Target, the adenylate kinase isoenzyme 6 homolog of Dictyostelium discoideum: MNIKRNKPNILITGTPGTGKTSLAGVIASNNEMNHIDISSAVKEKELHDGWDSEFQCYILDEDKVCDEFEDVMVKGGNVVDHHGCEWFPERWFDLVIVLRTDIKILNDRLEKRNYNQHKITNNLDCEIMQVILDEARNSYKQEIVVELPSTTLEDNENNQNFISQWIQNWYEKNN

Starting binder, a nanobody (VHH): QVQLVESGGGLVQAGGSLRLSCAASGFTLGRYIMAWFRRAPGKEREFVAAISSDGENTYYTDSVKGRFTISRDHAKNTVSLQMNSLRPEDTAVYYCARKGRSRHLDPDGAKLYWGQGTRVTVSA

A model of the two together, with the target as the first chain:
Amino acid sequence: MNIKRNKPNILITGTPGTGKTSLAGVIASNNEMNHIDISSAVKEKELHDGWDSEFQCYILDEDKVCDEFEDVMVKGGNVVDHHGCEWFPERWFDLVIVLRTDIKILNDRLEKRNYNQHKITNNLDCEIMQVILDEARNSYKQEIVVELPSTTLEDNENNQNFISQWIQNWYEKNN
Amino acid sequence: QVQLVESGGGLVQAGGSLRLSCAASGFTLGRYIMAWFRRAPGKEREFVAAISSDGENTYYTDSVKGRFTISRDHAKNTVSLQMNSLRPEDTAVYYCARKGRSRHLDPDGAKLYWGQGTRVTVSA
Repeated sequence: MNIKRNKPNILITGTPGTGKTSLAGVIASNNEMNHIDISSAVKEKELHDGWDSEFQCYILDEDKVCDEFEDVMVKGGNVVDHHGCEWFPERWFDLVIVLRTDIKILNDRLEKRNYNQHKITNNLDCEIMQVILDEARNSYKQEIVVELPSTTLEDNENNQNFISQWIQNWYEKNN
Repeated sequence: QVQLVESGGGLVQAGGSLRLSCAASGFTLGRYIMAWFRRAPGKEREFVAAISSDGENTYYTDSVKGRFTISRDHAKNTVSLQMNSLRPEDTAVYYCARKGRSRHLDPDGAKLYWGQGTRVTVSA
């Protein structure tokens, strides 16, 4: 598909607790882009296949989400945050950020969310075996997938700077 | 149905070797990152090793680096863990894990599927 956007689309992905939503919000605000929180949209617009009582959450319907956001993504200028990445249309994104967090710090963050122990353990196991990073590398071209640390406040500042510079370079390249 | 079956466990003396195998049915292993975890008596499950979906990258916990090797065999649809220079502290039930196709909202992007485990006992 030869769609040309005037503004880029960025995916910020990673295990729950890696700081995706906070980073996506700041990047979107600082660069006049739309922050799309997939989890919020699924709940608000009922883009799901029902409730899972074991995990105490809804099960997202990929087709409904893709249909809901196709027009906005074609226009560009979006920062999408989600804890998955492999089911989005590849053509939606110009940059895919995978956030990584030290296991001890991630555990602390997940405990503060009042997740049950099953949720915590599952997320920690997924992070340590690098599920999201592997999915990104298998689903997108290597040159647009960027692994970034997200353990400390310094990491967060470095990540904001990296992405802001990337956006500036993108505009220069595509103008 | 997705099933993971571990095999190759047993009793071995310290310094010895074992090769664990994880066979999959109901899916092709080559599309998923695969991992080995272990649970020692009285302890929590801990990560041992993982191999990327394309086989190009391997990851190990510090205590097994240089002694264990994870590999995959696409023709046999298996993932193996070659364990050399075994120590008594390697005694555990070893589990194979795979990412599921779960689309769960908060808490994660993927639910893990686990095998039943294979027991490894390393005697002094």

The site combined a largely helical stretch of the target, from Lys119 to Asn138, with strand residues between Asp52 and Leu60 and a loop bearing His83 and Glu86. The binder's framework, CDR1 and CDR2 covered the area around target Met129, while CDR3 extended across to the strands. Numbering is sequential along each chain and follows no antibody scheme.

All structures and effects on binding were computed, so they are plausible estimates and not measurements. Each variant was made from the baseline, the best design up to that point, and its mutations were carried forward only if it improved on that design.

Ala110Asn, in CDR3, left predicted affinity about the same. The alanine backbone had hydrogen-bonded to target Asn122. Asparagine bonded to target Asn123 instead, through both backbone and side chain, and rested against Cys126. Elsewhere, binder Arg31 reached target Asn138, but binder Lys99 lost its salt bridge to Glu86. Gains and losses apparently balanced.

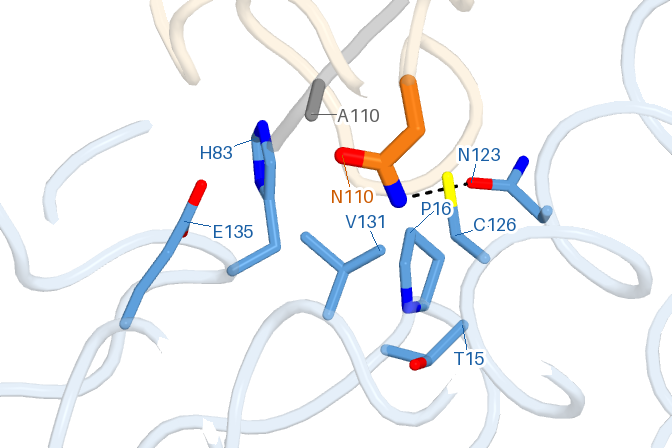
Ala110Asn, with the old side chain in gray, the new one in orange, and target residues including Asn123 and Cys126 in blue. The close-ups each come from a single predicted structure, whose polar contacts are dashed; the text goes by what most predictions agree on, which may be fewer bonds.

Leu105Thr/Gly109Ala/Ala110Pro, all in CDR3, was predicted to impair binding. Leu105 had lain against target Ser39, Val42, Lys43, Tyr58 and Leu60. The smaller threonine added hydrogen bonds but kept only the packing with Val42 and Tyr58. Ala109 met target Phe55 and Pro110 met Cys126, while binder Pro107 drew away from target Cys57 and Tyr115. The decline could not be assigned to any one mutation.

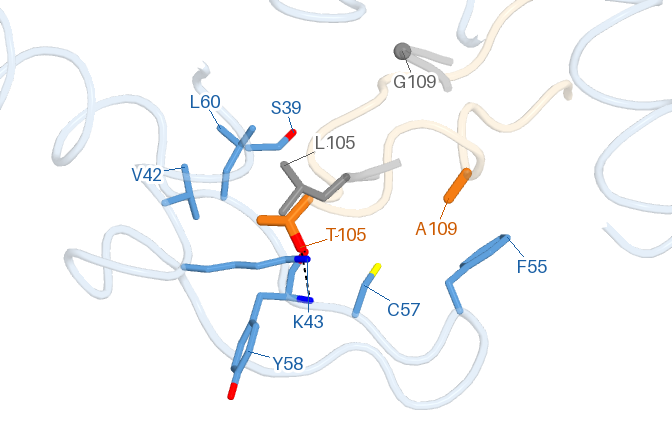
Leu105Thr and Gly109Ala, with target Val42, Phe55, Tyr58 and Leu60.

Tyr59Gln, in CDR2, made little difference to predicted binding. Like tyrosine, glutamine lay against target Gln130, and it added hydrogen bonds to that residue and to the Ile128 backbone. Binder Phe47, however, lost its contact with target Met129. New hydrogen bonds often bring little net gain, since polar groups give up water to form them.

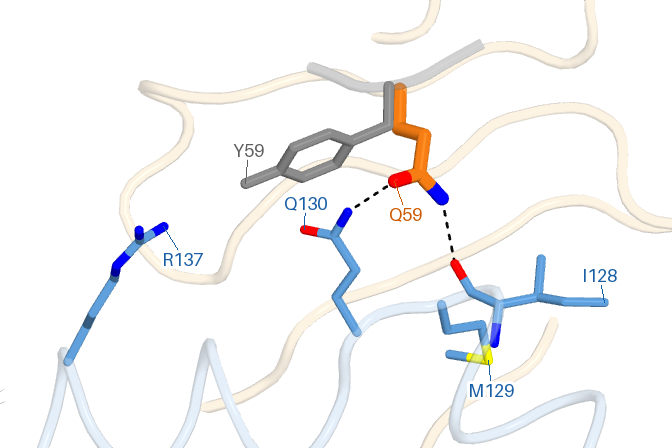
Tyr59Gln, with target Ile128, Met129, Gln130 and Arg137.

With His104Gly/Leu105Thr/Ala110Pro, predicted affinity increased, and this variant became the baseline. Glycine gave up the histidine's contacts with target Asp52, Phe55 and Cys57 but kept the backbone bond to His83. Thr105 retained the backbone pairing with target Tyr58, and the Pro110 ring settled against target Cys126, Val131 and Ile132. Flexibility at 104 and a rigid nonpolar ring at 110 may together have seated the loop better. The threonine and proline had also been in the earlier triple variant, so their value evidently depended on the rest of the loop.

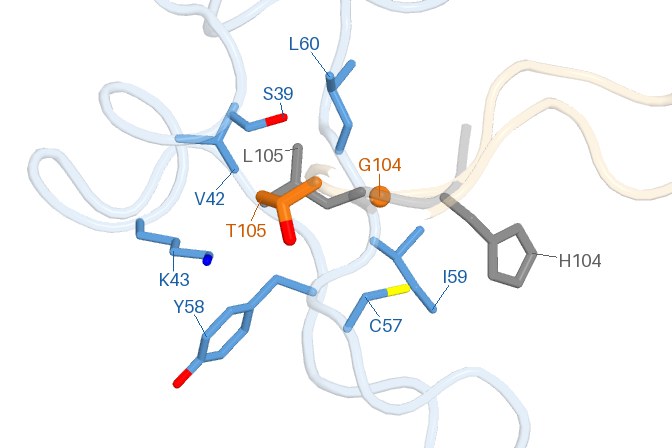
Leu105Thr and His104Gly, with target Val42, Cys57, Tyr58 and Leu60.

Lys99Ile, in CDR3, made predicted binding much weaker. Lysine had laid its aliphatic stem along target Val131 and formed salt bridges with Glu86 and Glu135. Isoleucine touched target Met129 and Val131 but could offer nothing to the carboxylates. The binder shifted, and its Ala35 and Phe37 came off Met129, suggesting that the charge helped hold the whole nanobody in position.

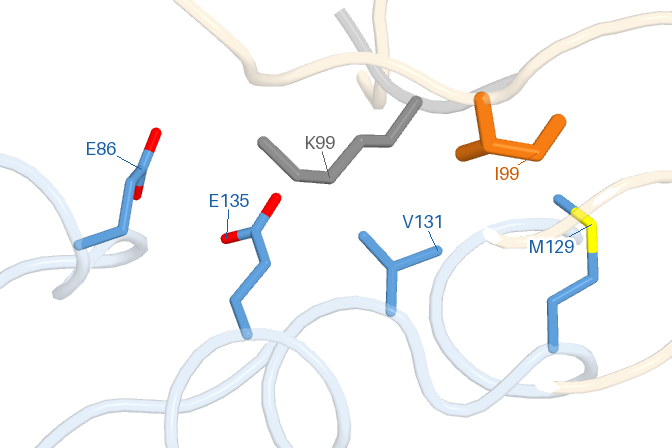
Lys99Ile, with target Glu86, Met129, Val131 and Glu135.

The modelled interface deteriorated with Pro110Gln. Glutamine kept the backbone bond to target Asn122 and added a hydrogen bond to the His83 backbone, but the proline's packing against Cys126, Val131 and Ile132 disappeared. A long polar side chain was probably a poor substitute for a compact ring on this nonpolar patch.

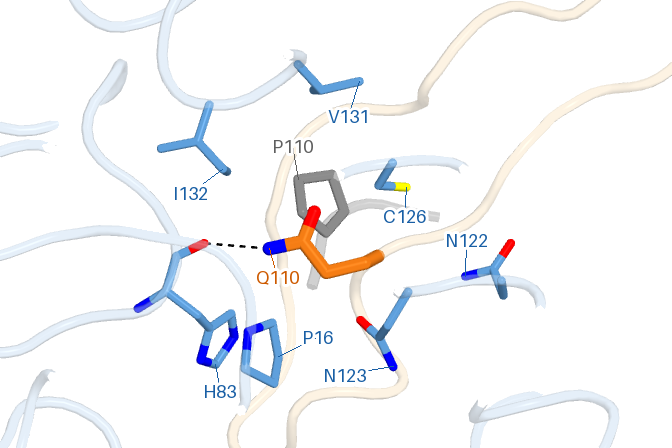
Pro110Gln, with target His83, Asn122, Cys126, Val131 and Ile132.

Tyr59Leu/Ser102Asn/Gly109Tyr left predicted binding essentially unchanged. Leu59 lay against target Met129 and Gln130. Asn102, replacing a serine that only grazed the target, hydrogen-bonded to Glu135 and the His83 backbone. Tyr109 reached target Phe55, His118, Lys119 and Asn122. Meanwhile, binder Pro110 lifted off target Val131 and Ile132, which may have offset these additions.

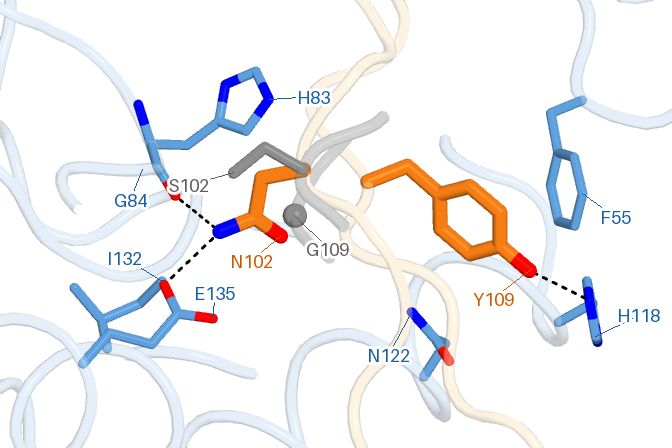
Gly109Tyr and Ser102Asn, with target Phe55, His83, His118, Asn122 and Glu135.

Ser102Phe had no appreciable effect on predicted affinity. Serine had sat loosely beside target Glu86 and Trp87, whereas the phenyl ring lay on a different patch, formed by Asp52, Phe55 and Cys57. Binder Pro110 again parted from target Val131 and Ile132, so packing seemed to have been traded from one place to another.

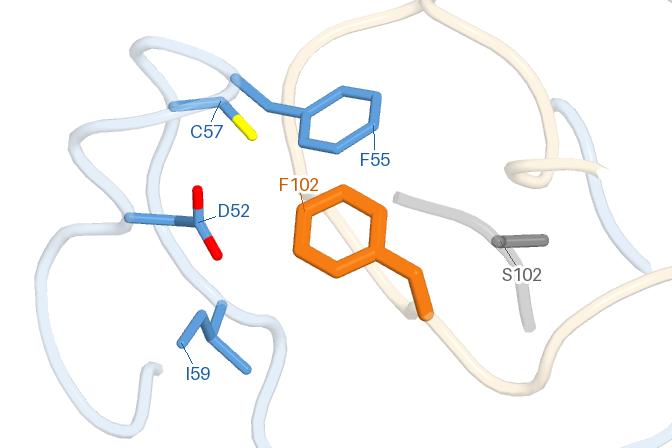
Ser102Phe, with the old binder overlaid on the new pose, beside target Asp52, Phe55 and Cys57.

Asp106Leu, in CDR3, slightly increased predicted affinity and was carried into the baseline. The aspartate had made only glancing contact with target Ser39 and His83. Leucine covered target Asp52, Phe55 and Cys57, and its backbone bonded to His83. A nonpolar side chain plausibly suited this partly hydrophobic patch with its acidic rim. Nearby, the backbone of binder Thr105 paired with target Leu60, and both Gly104 and Thr105 bonded to target Glu62. Binder Lys99 gave up its salt bridge to Glu86 but kept the one to Glu135.

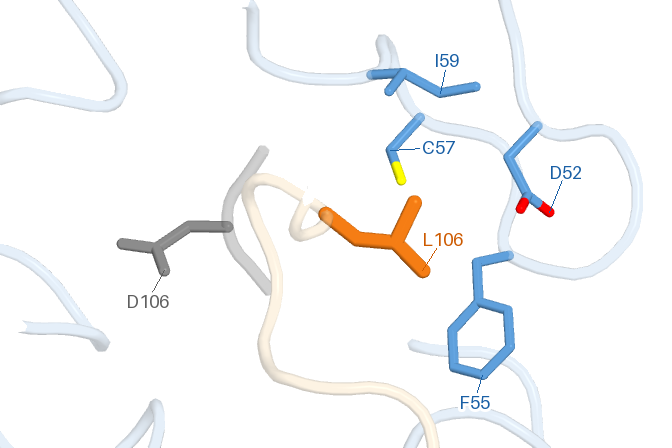
Asp106Leu, with the old binder overlaid on the new pose, beside target Asp52, Phe55, Cys57 and Ile59.

Ala97Tyr, at the base of CDR3, was predicted to impair binding severely. Alanine had only brushed target Met129. The variant could not be placed on the target reliably, so there were no new contacts to interpret. One possibility is that the ring found no room there and disturbed the binding face.

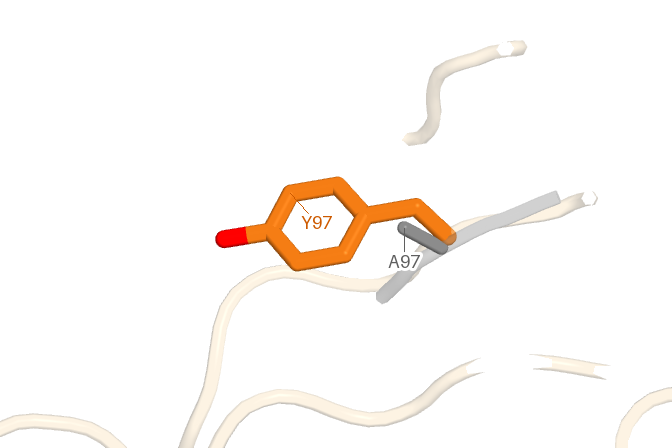
Ala97Tyr, with the old binder overlaid on the new pose and no target residue near enough to draw.

Predicted affinity decreased with Ser53Asn, in CDR2. Serine had hydrogen-bonded to target Asp134 through both backbone and hydroxyl. The longer asparagine kept the backbone bond, but its side chain bonded to target Asn138 instead. Binder Lys99 also switched its salt bridge from target Glu135 to Glu86. The short hydroxyl probably matched the distance to Asp134 better.

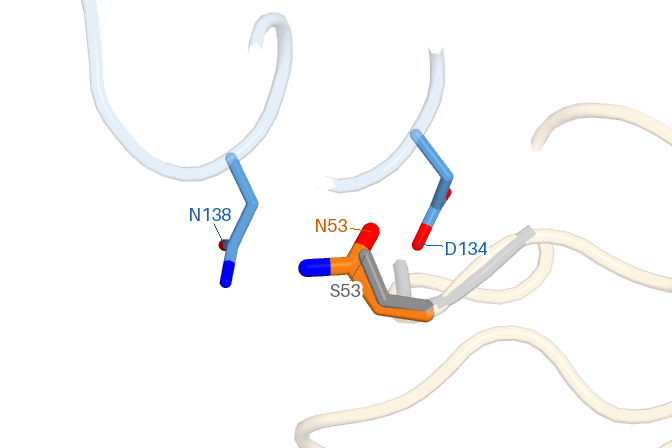
Ser53Asn, with target Asp134 and Asn138.

Ile33Met, in CDR1, weakened predicted binding. Both side chains lay against target Met129, Gln130, Val131 and Asp134, so the local contacts did not explain the result. Flexible methionine may cost more to hold in place than branched isoleucine. Farther off, binder Gly104 and Thr105 lost backbone bonds to target Glu62 and Leu60, respectively.

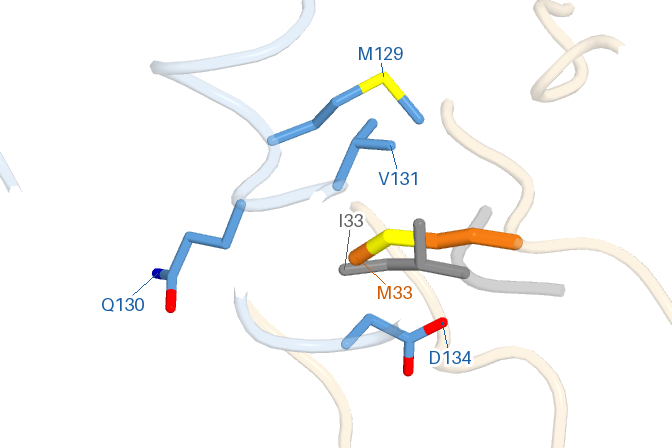
Ile33Met, with target Met129, Gln130, Val131 and Asp134.

Pro110Leu caused the modelled interface to deteriorate. Leucine kept contact with target Cys126 and Ile132 and extended to Thr15, Pro16 and His83, but it left Val131, and its backbone bond moved from Asn122 to Asn123. Binder Gly104 and Thr105 lost their backbone bonds to target Glu62. Taken with the glutamine variant, this suggested that proline's shape and backbone constraint mattered beyond its hydrophobicity.

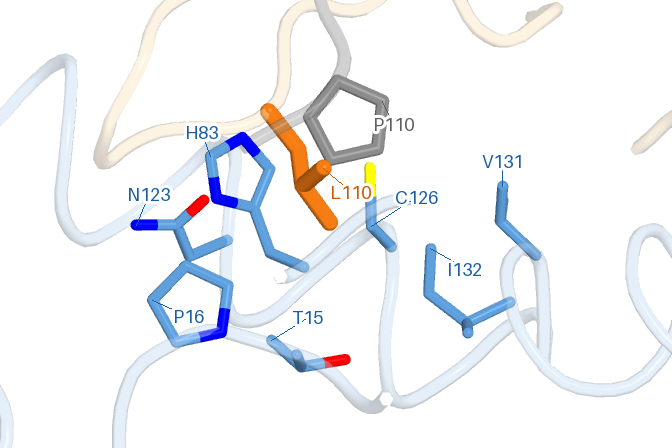
Pro110Leu, with target Thr15, Pro16, His83, Cys126 and Ile132.

Gly109Ala, on its own, decreased predicted affinity. The glycine backbone had bonded to target His83, whereas alanine bonded to Asn122 and Asn123 and touched Cys126. Binder Ser102 also lost hold of target Glu86. The methyl group appeared to reseat the loop less favorably. Size alone was an unlikely cause, because tyrosine had been tolerated here, although with other mutations and on an earlier baseline.

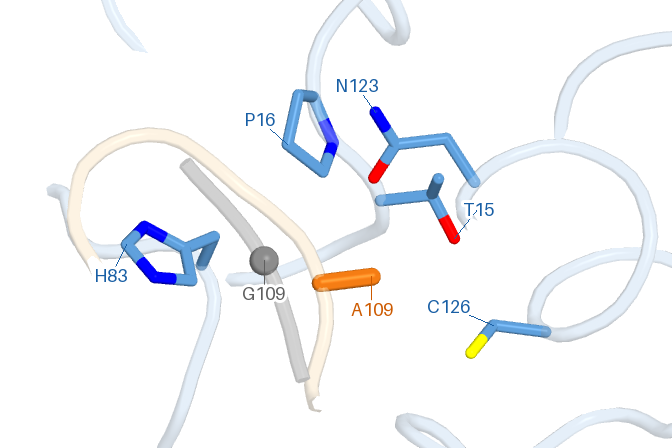
Gly109Ala, with target His83, Asn123 and Cys126.

Pro107Ala, in CDR3, strengthened predicted binding and joined the baseline. Proline had rested against target Cys57 and Tyr58, with a backbone bond to His83. Alanine kept the Tyr58 and His83 contacts and added backbone bonds to target Ser39 and the Tyr58 backbone, while binder Asp108 took up contact with Cys57. Proline has no amide hydrogen to donate, so replacing it probably freed this position to pair with the target's strand.

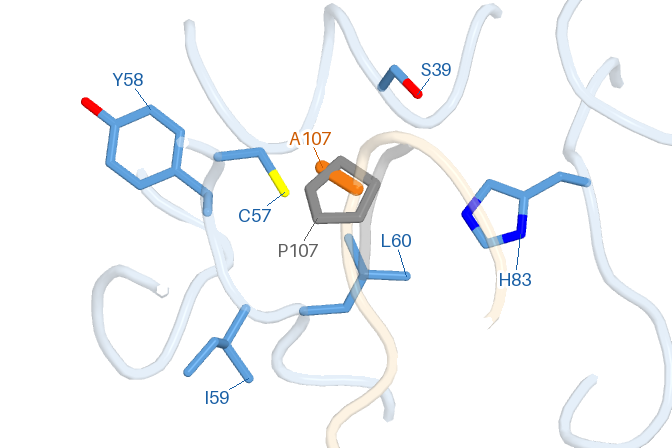
Pro107Ala, with target Ser39, Cys57, Tyr58 and His83.

With Lys99Met, predicted affinity decreased sharply. Methionine resembles the lysine stem and touched target Met129 and Val131, but it could not form the salt bridge to Glu135. The binder moved, and its Ile33 lost contact with target Met129 and Gln130. A branched and an unbranched nonpolar residue had now fared alike, pointing to the missing charge as the likely cause.

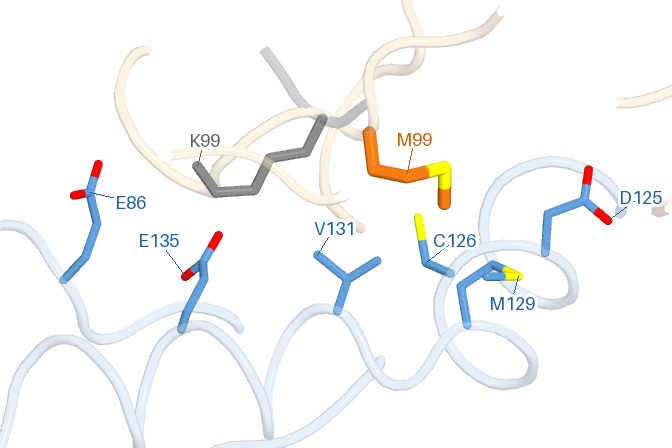
Lys99Met, with target Glu86, Met129, Val131 and Glu135.

Thr105Val was roughly neutral for predicted binding. Valine, similar in shape but lacking the hydroxyl, lost the side-chain hydrogen bond to target Glu62 and preserved the backbone bonds to Leu60 and Glu62. In this baseline, position 105 seemed to contribute mainly through its backbone. Threonine was retained.

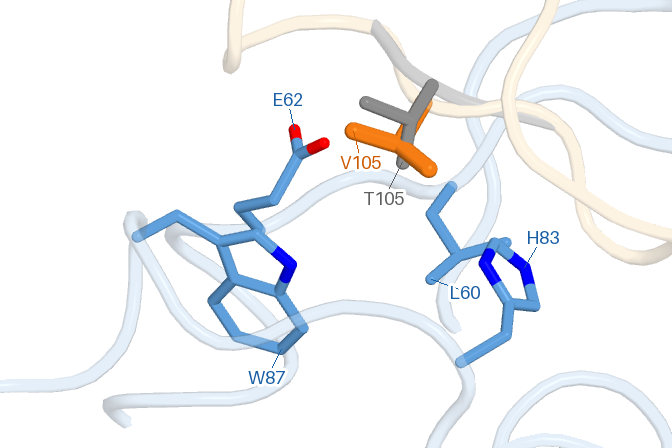
Thr105Val, with target Leu60, Glu62, His83 and Trp87.

The best design overall carried His104Gly/Leu105Thr/Asp106Leu/Pro107Ala/Ala110Pro. Its predicted binding was much stronger than that of the starting nanobody, and its interface was modelled with confidence.

Final sequence: QVQLVESGGGLVQAGGSLRLSCAASGFTLGRYIMAWFRRAPGKEREFVAAISSDGENTYYTDSVKGRFTISRDHAKNTVSLQMNSLRPEDTAVYYCARKGRSRGTLADGPKLYWGQGTRVTVSA

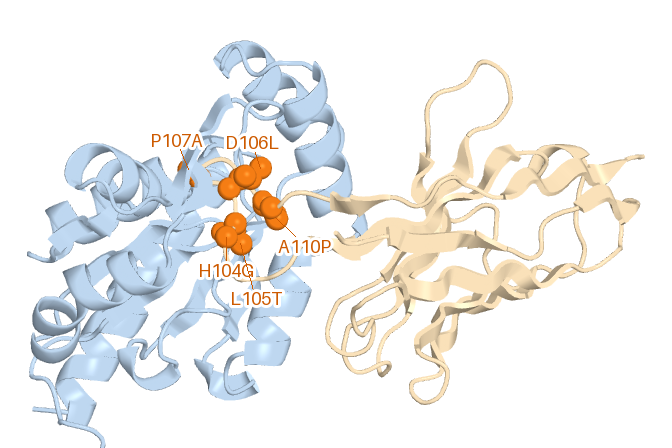
The whole final complex, with the target in pale blue, the binder in pale orange, and side chains that differ from the start as orange spheres.

On the helical side of this target, the predictions favored a nonpolar binder surface flanked by well-placed polar groups. Binder Ile33, Ala35, Phe37, Phe47 and Leu112 surrounded target Met129, while binder Arg45 paired with Asp125 and the short hydroxyl of Ser53 with Asp134. The clearest preference was for a positive charge at binder position 99, within reach of target Glu135.

Along the strands, the predictions favored a CDR3 whose backbone could pair with target Tyr58 and Leu60, with threonine or valine at 105 and alanine in place of proline at 107. They modestly favored leucine at 106 against target Phe55 and Cys57, and preferred glycine to alanine at 109 and proline to glutamine or leucine at 110. Glycine at 104 belonged to the best loop but was never tested alone.

The changes most strongly disfavored were uncharged replacements for binder Lys99 and a bulky ring at 97, followed by others such as longer side chains at 33 and 53. Extra contacts at 59 and 102 brought no predicted gain, so a new contact was best judged together with whatever the rest of the interface gave up.